# A helical minibinder against a BolA/IbaG protein

A tyrosine sits on a helix of the BolA/IbaG family iron-sulfur metabolism protein from Buchnera aphidicola, offering a ring to pack against and a hydroxyl for hydrogen bonds. Charged and polar residues lie to one side of it, aliphatic residues to the other, and a strand runs nearby. A 68-residue minibinder is modelled against this surface. Every structure and binding outcome described here is a computational prediction, not a measurement.

Target sequence: MKKIIKSLLLKAIPLKKVYIKGDDYHLIIIAIGKIFINKNERERQQKIYSPLKTLILSNKIHALTIETYSPKEWEEYEKKNKI

Starting binder: MSPARRRFLRAFRRFRREVRRARSVEEIVVIGGRYIAELFRGSDADIFRANKFFQDSVRAARRREAAQ

Predicted structure:
Amino acid sequence: MKKIIKSLLLKAIPLKKVYIKGDDYHLIIIAIGKIFINKNERERQQKIYSPLKTLILSNKIHALTIETYSPKEWEEYEKKNKI
Amino acid sequence: MSPARRRFLRAFRRFRREVRRARSVEEIVVIGGRYIAELFRGSDADIFRANKFFQDSVRAARRREAAQ
């Protein structure tokens, strides 16, 4: 399942990196890309769940957490979590 | 208000009630899995509201568990 989801996202969205964590009951998607620059949280969420909507509506994806970062935001996140 | 929006609001109200009663991250995740398909039939704005509530609730529950 995780490989299929990663493939769907990378085909649909120009992402720099995708990490998919969690298990069959709770998927956690961390998406990093320039496409998120100047996008609000709603727009960012939509970009991730839209390619997955068929899987969500058919209950193949259960609980889902989406975290999105621009490359600059990801760099800042990494610095904060090292300090 | 449209019938689709009314259905979403009813589902989201039930969802919030169950999440507020939940006692653990695991319970919130199980509840999320039960409601996700119904909630994701809403508009993009409504989907965002529901998913933000879910993610905030998981985060808050994780903080409570870590503080114990």

The tyrosine is the target's Tyr49. The binder's second helix lays Ile36, Ala37, Phe40 and Arg41 over the target's Ile56 and Leu57, with Phe40 also reaching Tyr49. Its third helix crosses Tyr49 and the target's polar Glu41, Arg42, Gln45 and Gln46, then meets the target strand from Ala63 to Ile66. Each step makes swaps in the current lead, the best binder design so far.

## Around the tyrosine and the aliphatic patch

The first step swaps Arg41 to Leu and Asp44 to Pro. For predicted binding, the pair is very harmful. In the current lead, Arg41 rests on the target's Leu57, and Asp44 hydrogen-bonds to the target's Gln46 and Tyr49. The variant cannot be placed reliably. Proline cannot make those bonds and may disturb the start of the third helix, although either swap could be responsible.

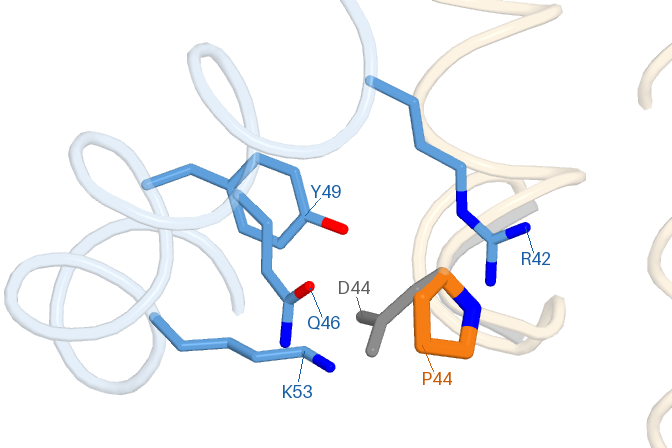
Binder Asp44 to Pro, laid onto the earlier design's pose, with the old side chain gray, the new one orange and target Arg42, Gln46, Tyr49 and Lys53 blue. In every panel, a dashed line is a polar contact in that particular model; a bond that most other predictions lack is treated as absent in the text.

Following Val29 to Ile and Ala37 to Leu, the complex shows greatly impaired predicted binding. Ile29 keeps valine's contact with the target's His26. Leu37 touches the target's Leu57, as alanine does, and extends to its Asn59, while the binder's Arg41 loses Leu57. The larger side chain may be crowding out a neighbour.

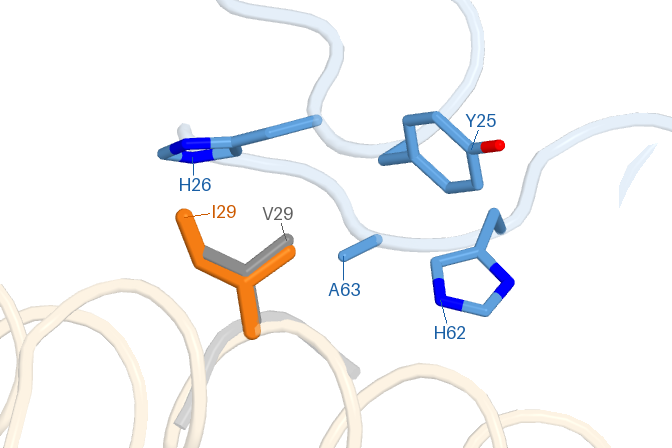
Binder Val29 to Ile beside target Tyr25, His26, His62 and Ala63.

Against the current lead, Ile36 to Pro with Ile47 to Val is predicted to leave a far poorer binder. Ile36 normally covers the target's Ile56 and His62, and Ile47 lies against its Tyr49. No dependable pose emerges after the swaps. Proline plausibly distorts the second helix, and valine has less reach toward the ring.

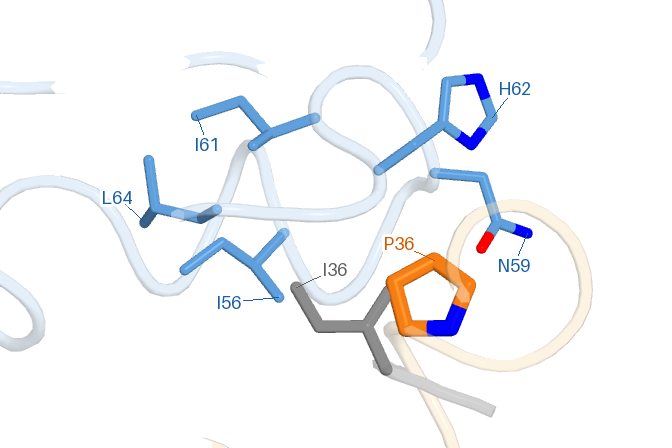
Binder Ile36 to Pro among target Ile56, Asn59, Ile61 and His62.

A variant with Val29 to Leu and Phe48 to His is built from the current lead, and is by far the weaker binder in prediction. Val29 ordinarily meets the target's His26, while Phe48 spreads across its Glu41, Arg42 and Gln45. The new contacts are uncertain, but a smaller, more polar ring may cover the carbon stems of those side chains less well.

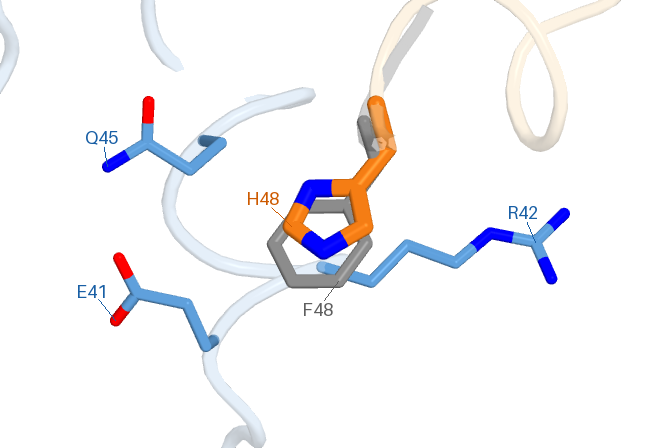
Binder Phe48 to His facing target Glu41, Arg42 and Gln45.

With Phe40 to Val and Phe54 to Tyr, computed affinity falls steeply. In the current lead, Phe40 bridges the target's Tyr49 and Ile56, and Phe54 sits on its Ala63. The variant finds no convincing placement. Valine is probably too short for the bridge, and tyrosine may bring a hydroxyl into a nonpolar contact.

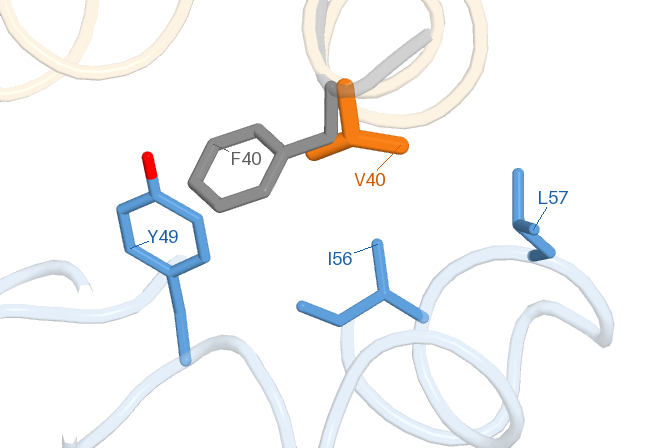
Binder Phe40 to Val near target Tyr49, Ile56 and Leu57.

## The polar face of the target helix

For modelled binding, Asp44 to Asn with Asn51 to Asp is strongly harmful. Asn44 keeps the hydrogen bond to the target's Gln46 but drops that to Tyr49. Asp51 retains the bond to the target's Gln45 and now also bonds to and touches Tyr49, which the binder's Ile47 leaves. The binder's Gln55 shifts its bonding from the target's Ile66 backbone to Thr65 and the Leu64 backbone. Moving the charge along the helix appears to rearrange the network unfavorably.

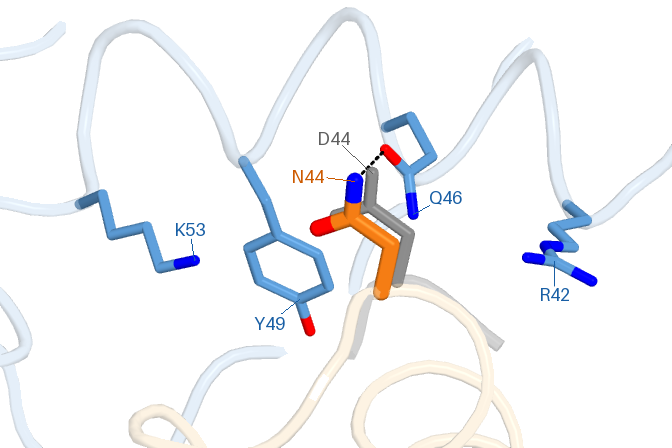
Binder Asp44 to Asn with target Arg42, Gln46, Tyr49 and Lys53.

After Ala37 to Ile and Asp44 to Leu, the complex shows much weaker predicted binding. Position 37 moves from the target's Leu57 to its Asn59, and the binder's Arg41 again loses Leu57. Leu44 lies against the target's Gln46 and Tyr49, trading side-chain hydrogen bonds for a backbone bond to Tyr49. Fresh contacts appear elsewhere, including binder Ile47 with target Lys53, but they evidently do not compensate.

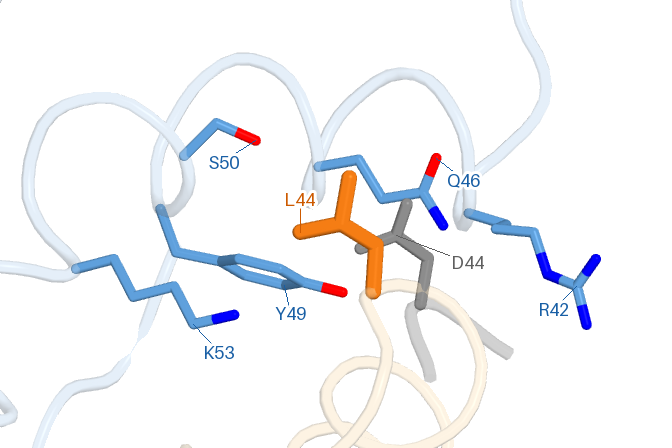
Binder Asp44 to Leu beside target Arg42, Gln46, Tyr49, Ser50 and Lys53.

Swapping Asp44 to Ile and Ile47 to Arg is predicted to leave a much poorer binder than the current lead. Both original residues engage the target's Tyr49, by hydrogen bonding and by packing respectively. The variant has no trustworthy pose. A nonpolar group at the polar position and a charge at the nonpolar one may mismatch the tyrosine's surroundings.

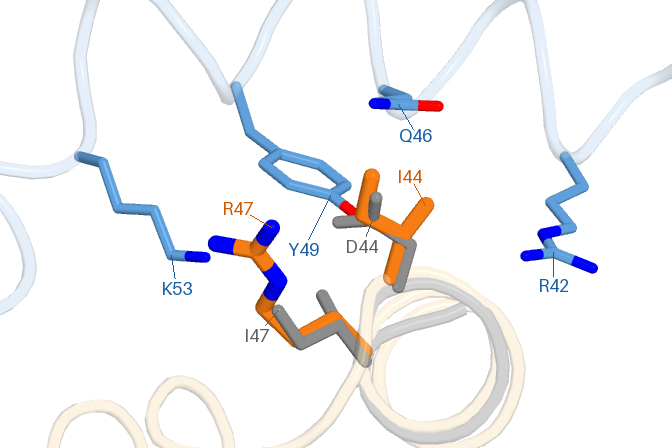
Binder Asp44 to Ile and Ile47 to Arg, laid onto the earlier design's pose, with target Arg42, Gln46, Tyr49 and Lys53.

The variant carrying Phe48 to Met and Asn51 to His is computed to be the weaker binder. Met48 keeps the target's Arg42 but exchanges Glu41 and Gln45 for Gln46 and a backbone bond to Tyr49. His51 preserves the bond to the target's Gln45, touches Tyr49 and Ile66, and bonds to the Leu64 backbone. Meanwhile binder Asp44 loses target Gln46, and binder Ala37 loses target Leu57. These losses may outweigh the gains, which include a salt bridge from binder Arg59 to target Glu41.

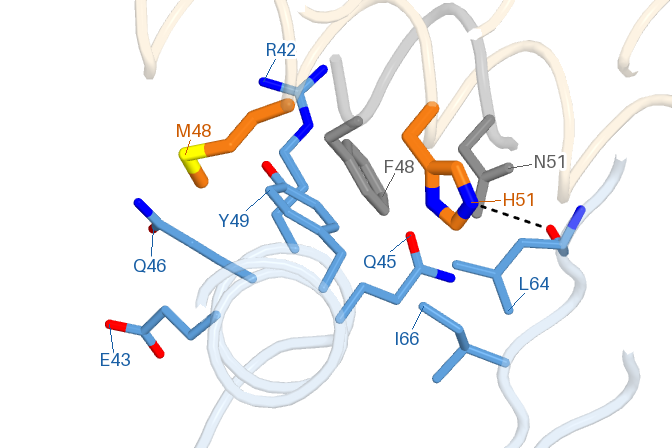
Binder Phe48 to Met and Asn51 to His among target Arg42, Gln45, Gln46, Tyr49, Leu64 and Ile66.

With Asp44 to Gly and Gln55 to Trp, expected affinity drops sharply. Glycine removes the side chain that bonds to the target's Gln46 and Tyr49. Tryptophan replaces a slim amide that lies on the target's Thr65 and bonds to its Ile66 backbone. The bulky ring may fit poorly along the strand, though the pose is too uncertain to tell.

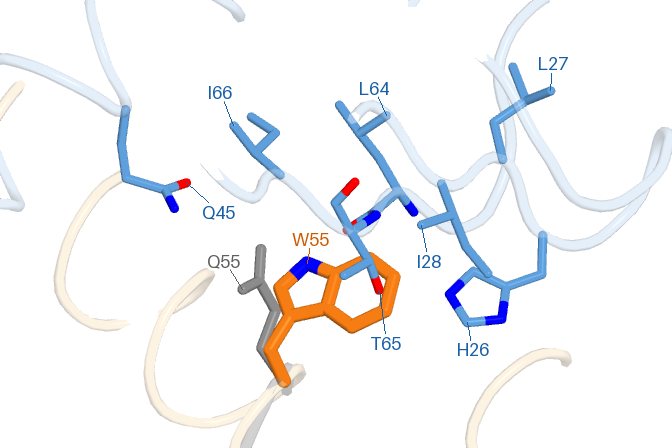
Binder Gln55 to Trp, laid onto the earlier design's pose, near target His26, Gln45, Leu64, Thr65 and Ile66.

For predicted binding, Glu26 to Arg with Asp44 to Gly is beneficial. Neither residue at position 26 holds a lasting contact with the target. Gly44 gives up aspartate's hydrogen bonds and only grazes the target's Arg42 and Tyr49, so the contacts do not explain the gain. Glycine is at least tolerable here, which casts suspicion on tryptophan in the preceding step. Arg26 and Gly44 both pass into the current lead.

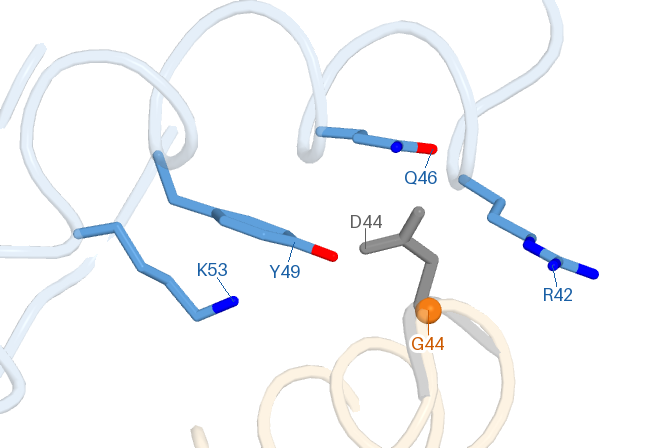
Binder Asp44 to Gly with target Arg42, Gln46, Tyr49 and Lys53.

## The packing surfaces on either flank

Following Val29 to Pro and Ile36 to Tyr, the modelled complex shows impaired binding. Val29 touches the target's Tyr25 and His26 in the current lead, whereas Pro29 keeps only His26. Tyr36 retains the target's Ile56 and His62 and adds Ala63, and the binder's Phe54 and Val58 also reach His26. Helix strain from proline or crowding by tyrosine could offset this extra packing.

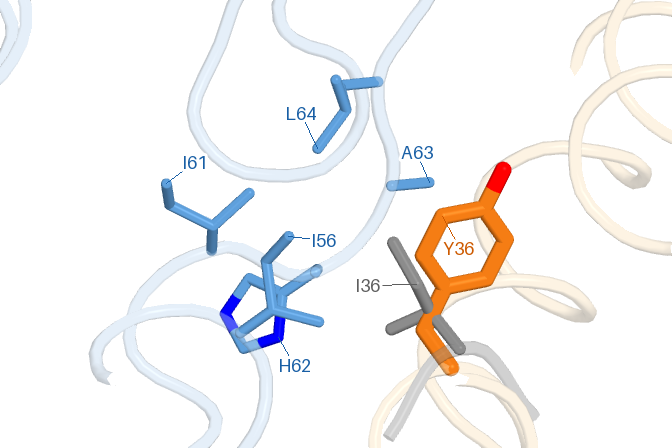
Binder Ile36 to Tyr among target Ile56, Ile61, His62, Ala63 and Leu64.

Against the current lead, Ile36 to Val with Phe40 to Met is expected to give a far poorer binder. Val36 still meets the target's Ile56 and His62, but Met40 holds only Ile56 and lets go of Tyr49. Binder Val29 and Ala37 also lose target Tyr25 and Leu57, respectively. As with valine at position 40, the missing aromatic bridge is a plausible cause, though neither step isolates it.

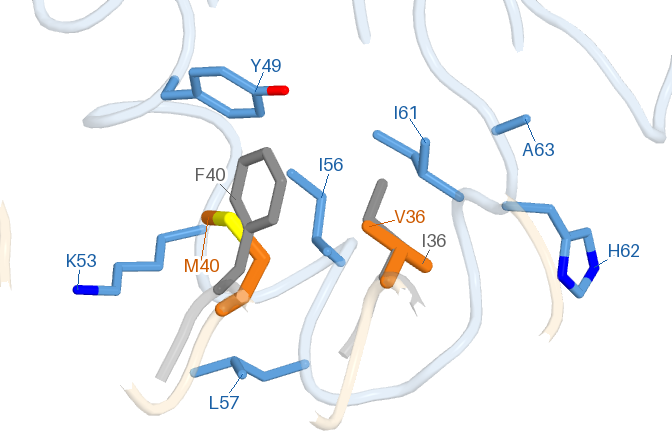
Binder Phe40 to Met and Ile36 to Val facing target Tyr49, Ile56, Leu57 and His62.

Built from the current lead, the variant with Ala45 to Gly and Phe48 to Leu is predicted to be much the weaker binder. Ala45 only brushes the target's Arg42, while Phe48 covers its Glu41, Arg42 and Gln45. The variant settles into no reliable arrangement. Glycine next to Gly44 may loosen the helix, and leucine lacks the broad face of the ring.

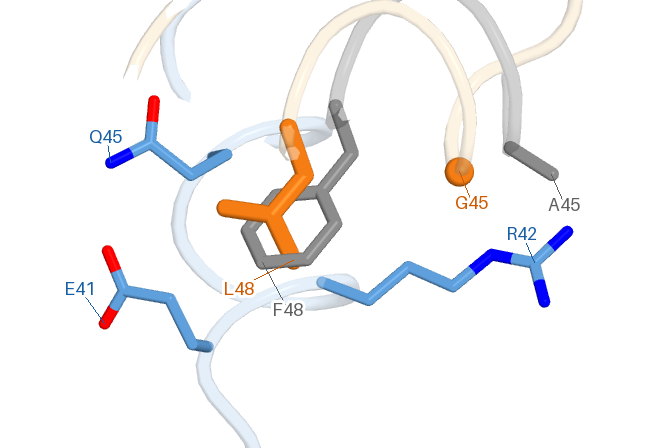
Binder Phe48 to Leu and Ala45 to Gly near target Glu41, Arg42 and Gln45.

With Val29 to Leu and Phe48 to Tyr, predicted affinity falls a long way. Leu29 keeps the target's His26 but loses Tyr25, and Tyr48 has the same partners as phenylalanine. Hydrogen bonds even appear from the binder's Gly44 backbone to target Tyr49 and from its Arg62 to target His26. The contacts explain little of so large a loss, though partly burying the new hydroxyl could carry a cost.

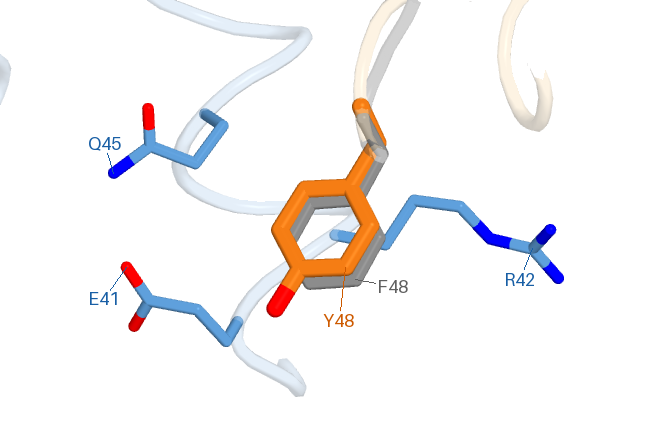
Binder Phe48 to Tyr against target Glu41, Arg42 and Gln45.

## The strand edge and its adjoining loop

For computed binding, Val29 to Ile with Gln55 to Arg is severely harmful. Ile29 stays on the target's His26 and leaves Tyr25. Arg55 still lies on the target's Thr65 and forms a salt bridge with its Glu41, but glutamine's bond to the Ile66 backbone is gone. A flexible ion pair may be a poor substitute for an amide matched to the strand.

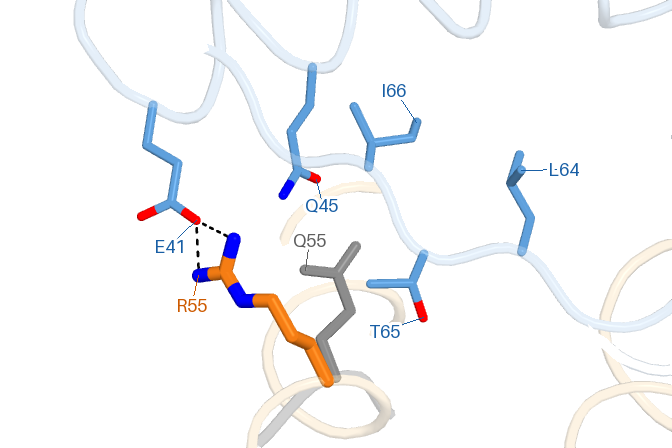
Binder Gln55 to Arg with target Glu41, Gln45, Leu64, Thr65 and Ile66.

Following Gly44 to Asp and Asn51 to Gln, the complex shows improved predicted binding. Where glycine makes only glancing contact, Asp44 restores the hydrogen bonds to the target's Gln46 and Tyr49. Gln51, a methylene longer than asparagine, bonds to the target's Leu64 backbone instead of its Gln45. A strand backbone may be a steadier partner than a mobile side chain, but the credit cannot be divided between the swaps. Both enter the current lead.

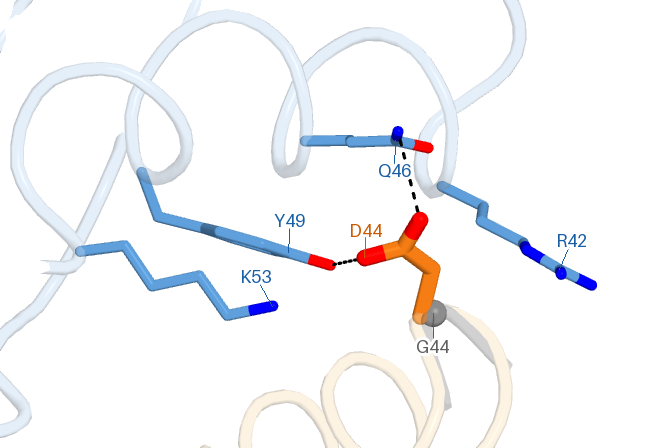
Binder Gly44 to Asp beside target Arg42, Gln46, Tyr49 and Lys53.

Against the current lead, Ile36 to Thr with Ala45 to Glu is predicted to leave binding about unchanged. Thr36 gives up the target's Ile56 but stays against His62 and hydrogen-bonds to its backbone, perhaps an even trade. Glu45, like alanine, scarcely reaches the target's Arg42 despite its opposite charge. Neither swap is kept.

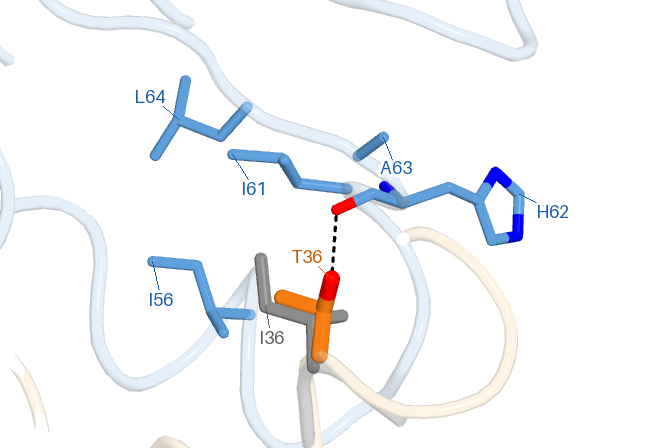
Binder Ile36 to Thr among target Ile56, Ile61, His62, Ala63 and Leu64.

## The interface as a whole

The best design overall differs from the start by Glu26 to Arg and Asn51 to Gln, with Asp44 removed and then restored. Its interface is confidently modelled, and its predicted binding is far better than that of the starting binder.

Final binder: MSPARRRFLRAFRRFRREVRRARSVREIVVIGGRYIAELFRGSDADIFRAQKFFQDSVRAARRREAAQ

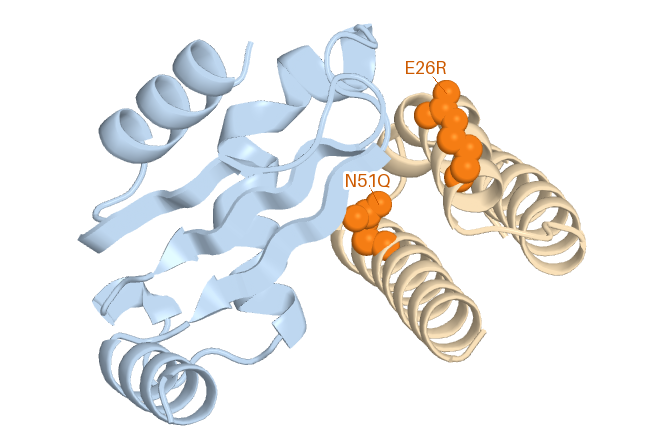
The whole final complex, with the target pale blue, the binder pale orange and the side chains that differ from the start as orange spheres.

Because the swaps come in pairs, preferences at single positions remain inferences. The predictions favor a binder that surrounds the target's Tyr49 with phenylalanine at position 40, isoleucine at 47 and aspartate at 44, although glycine at 44 can be tolerated. They also favor phenylalanine at 48 across the target's Glu41, Arg42 and Gln45. Along the target strand, they favor glutamines at 51 and 55 for the Leu64 and Ile66 backbones, with binder Phe54 on target Ala63.

On the second helix, the favored side chains are compact: valine at 29 and alanine at 37, leaving binder Arg41 against target Leu57. Position 36 appears to accept isoleucine for packing or threonine for a backbone bond, and the binder's Arg26 accompanies the gain without an evident contact. The predictions weigh against proline in the interface helices, extra bulk at 29, 37 or 55, large aliphatic groups at 44, and replacement of the interface phenylalanines, even by close relatives.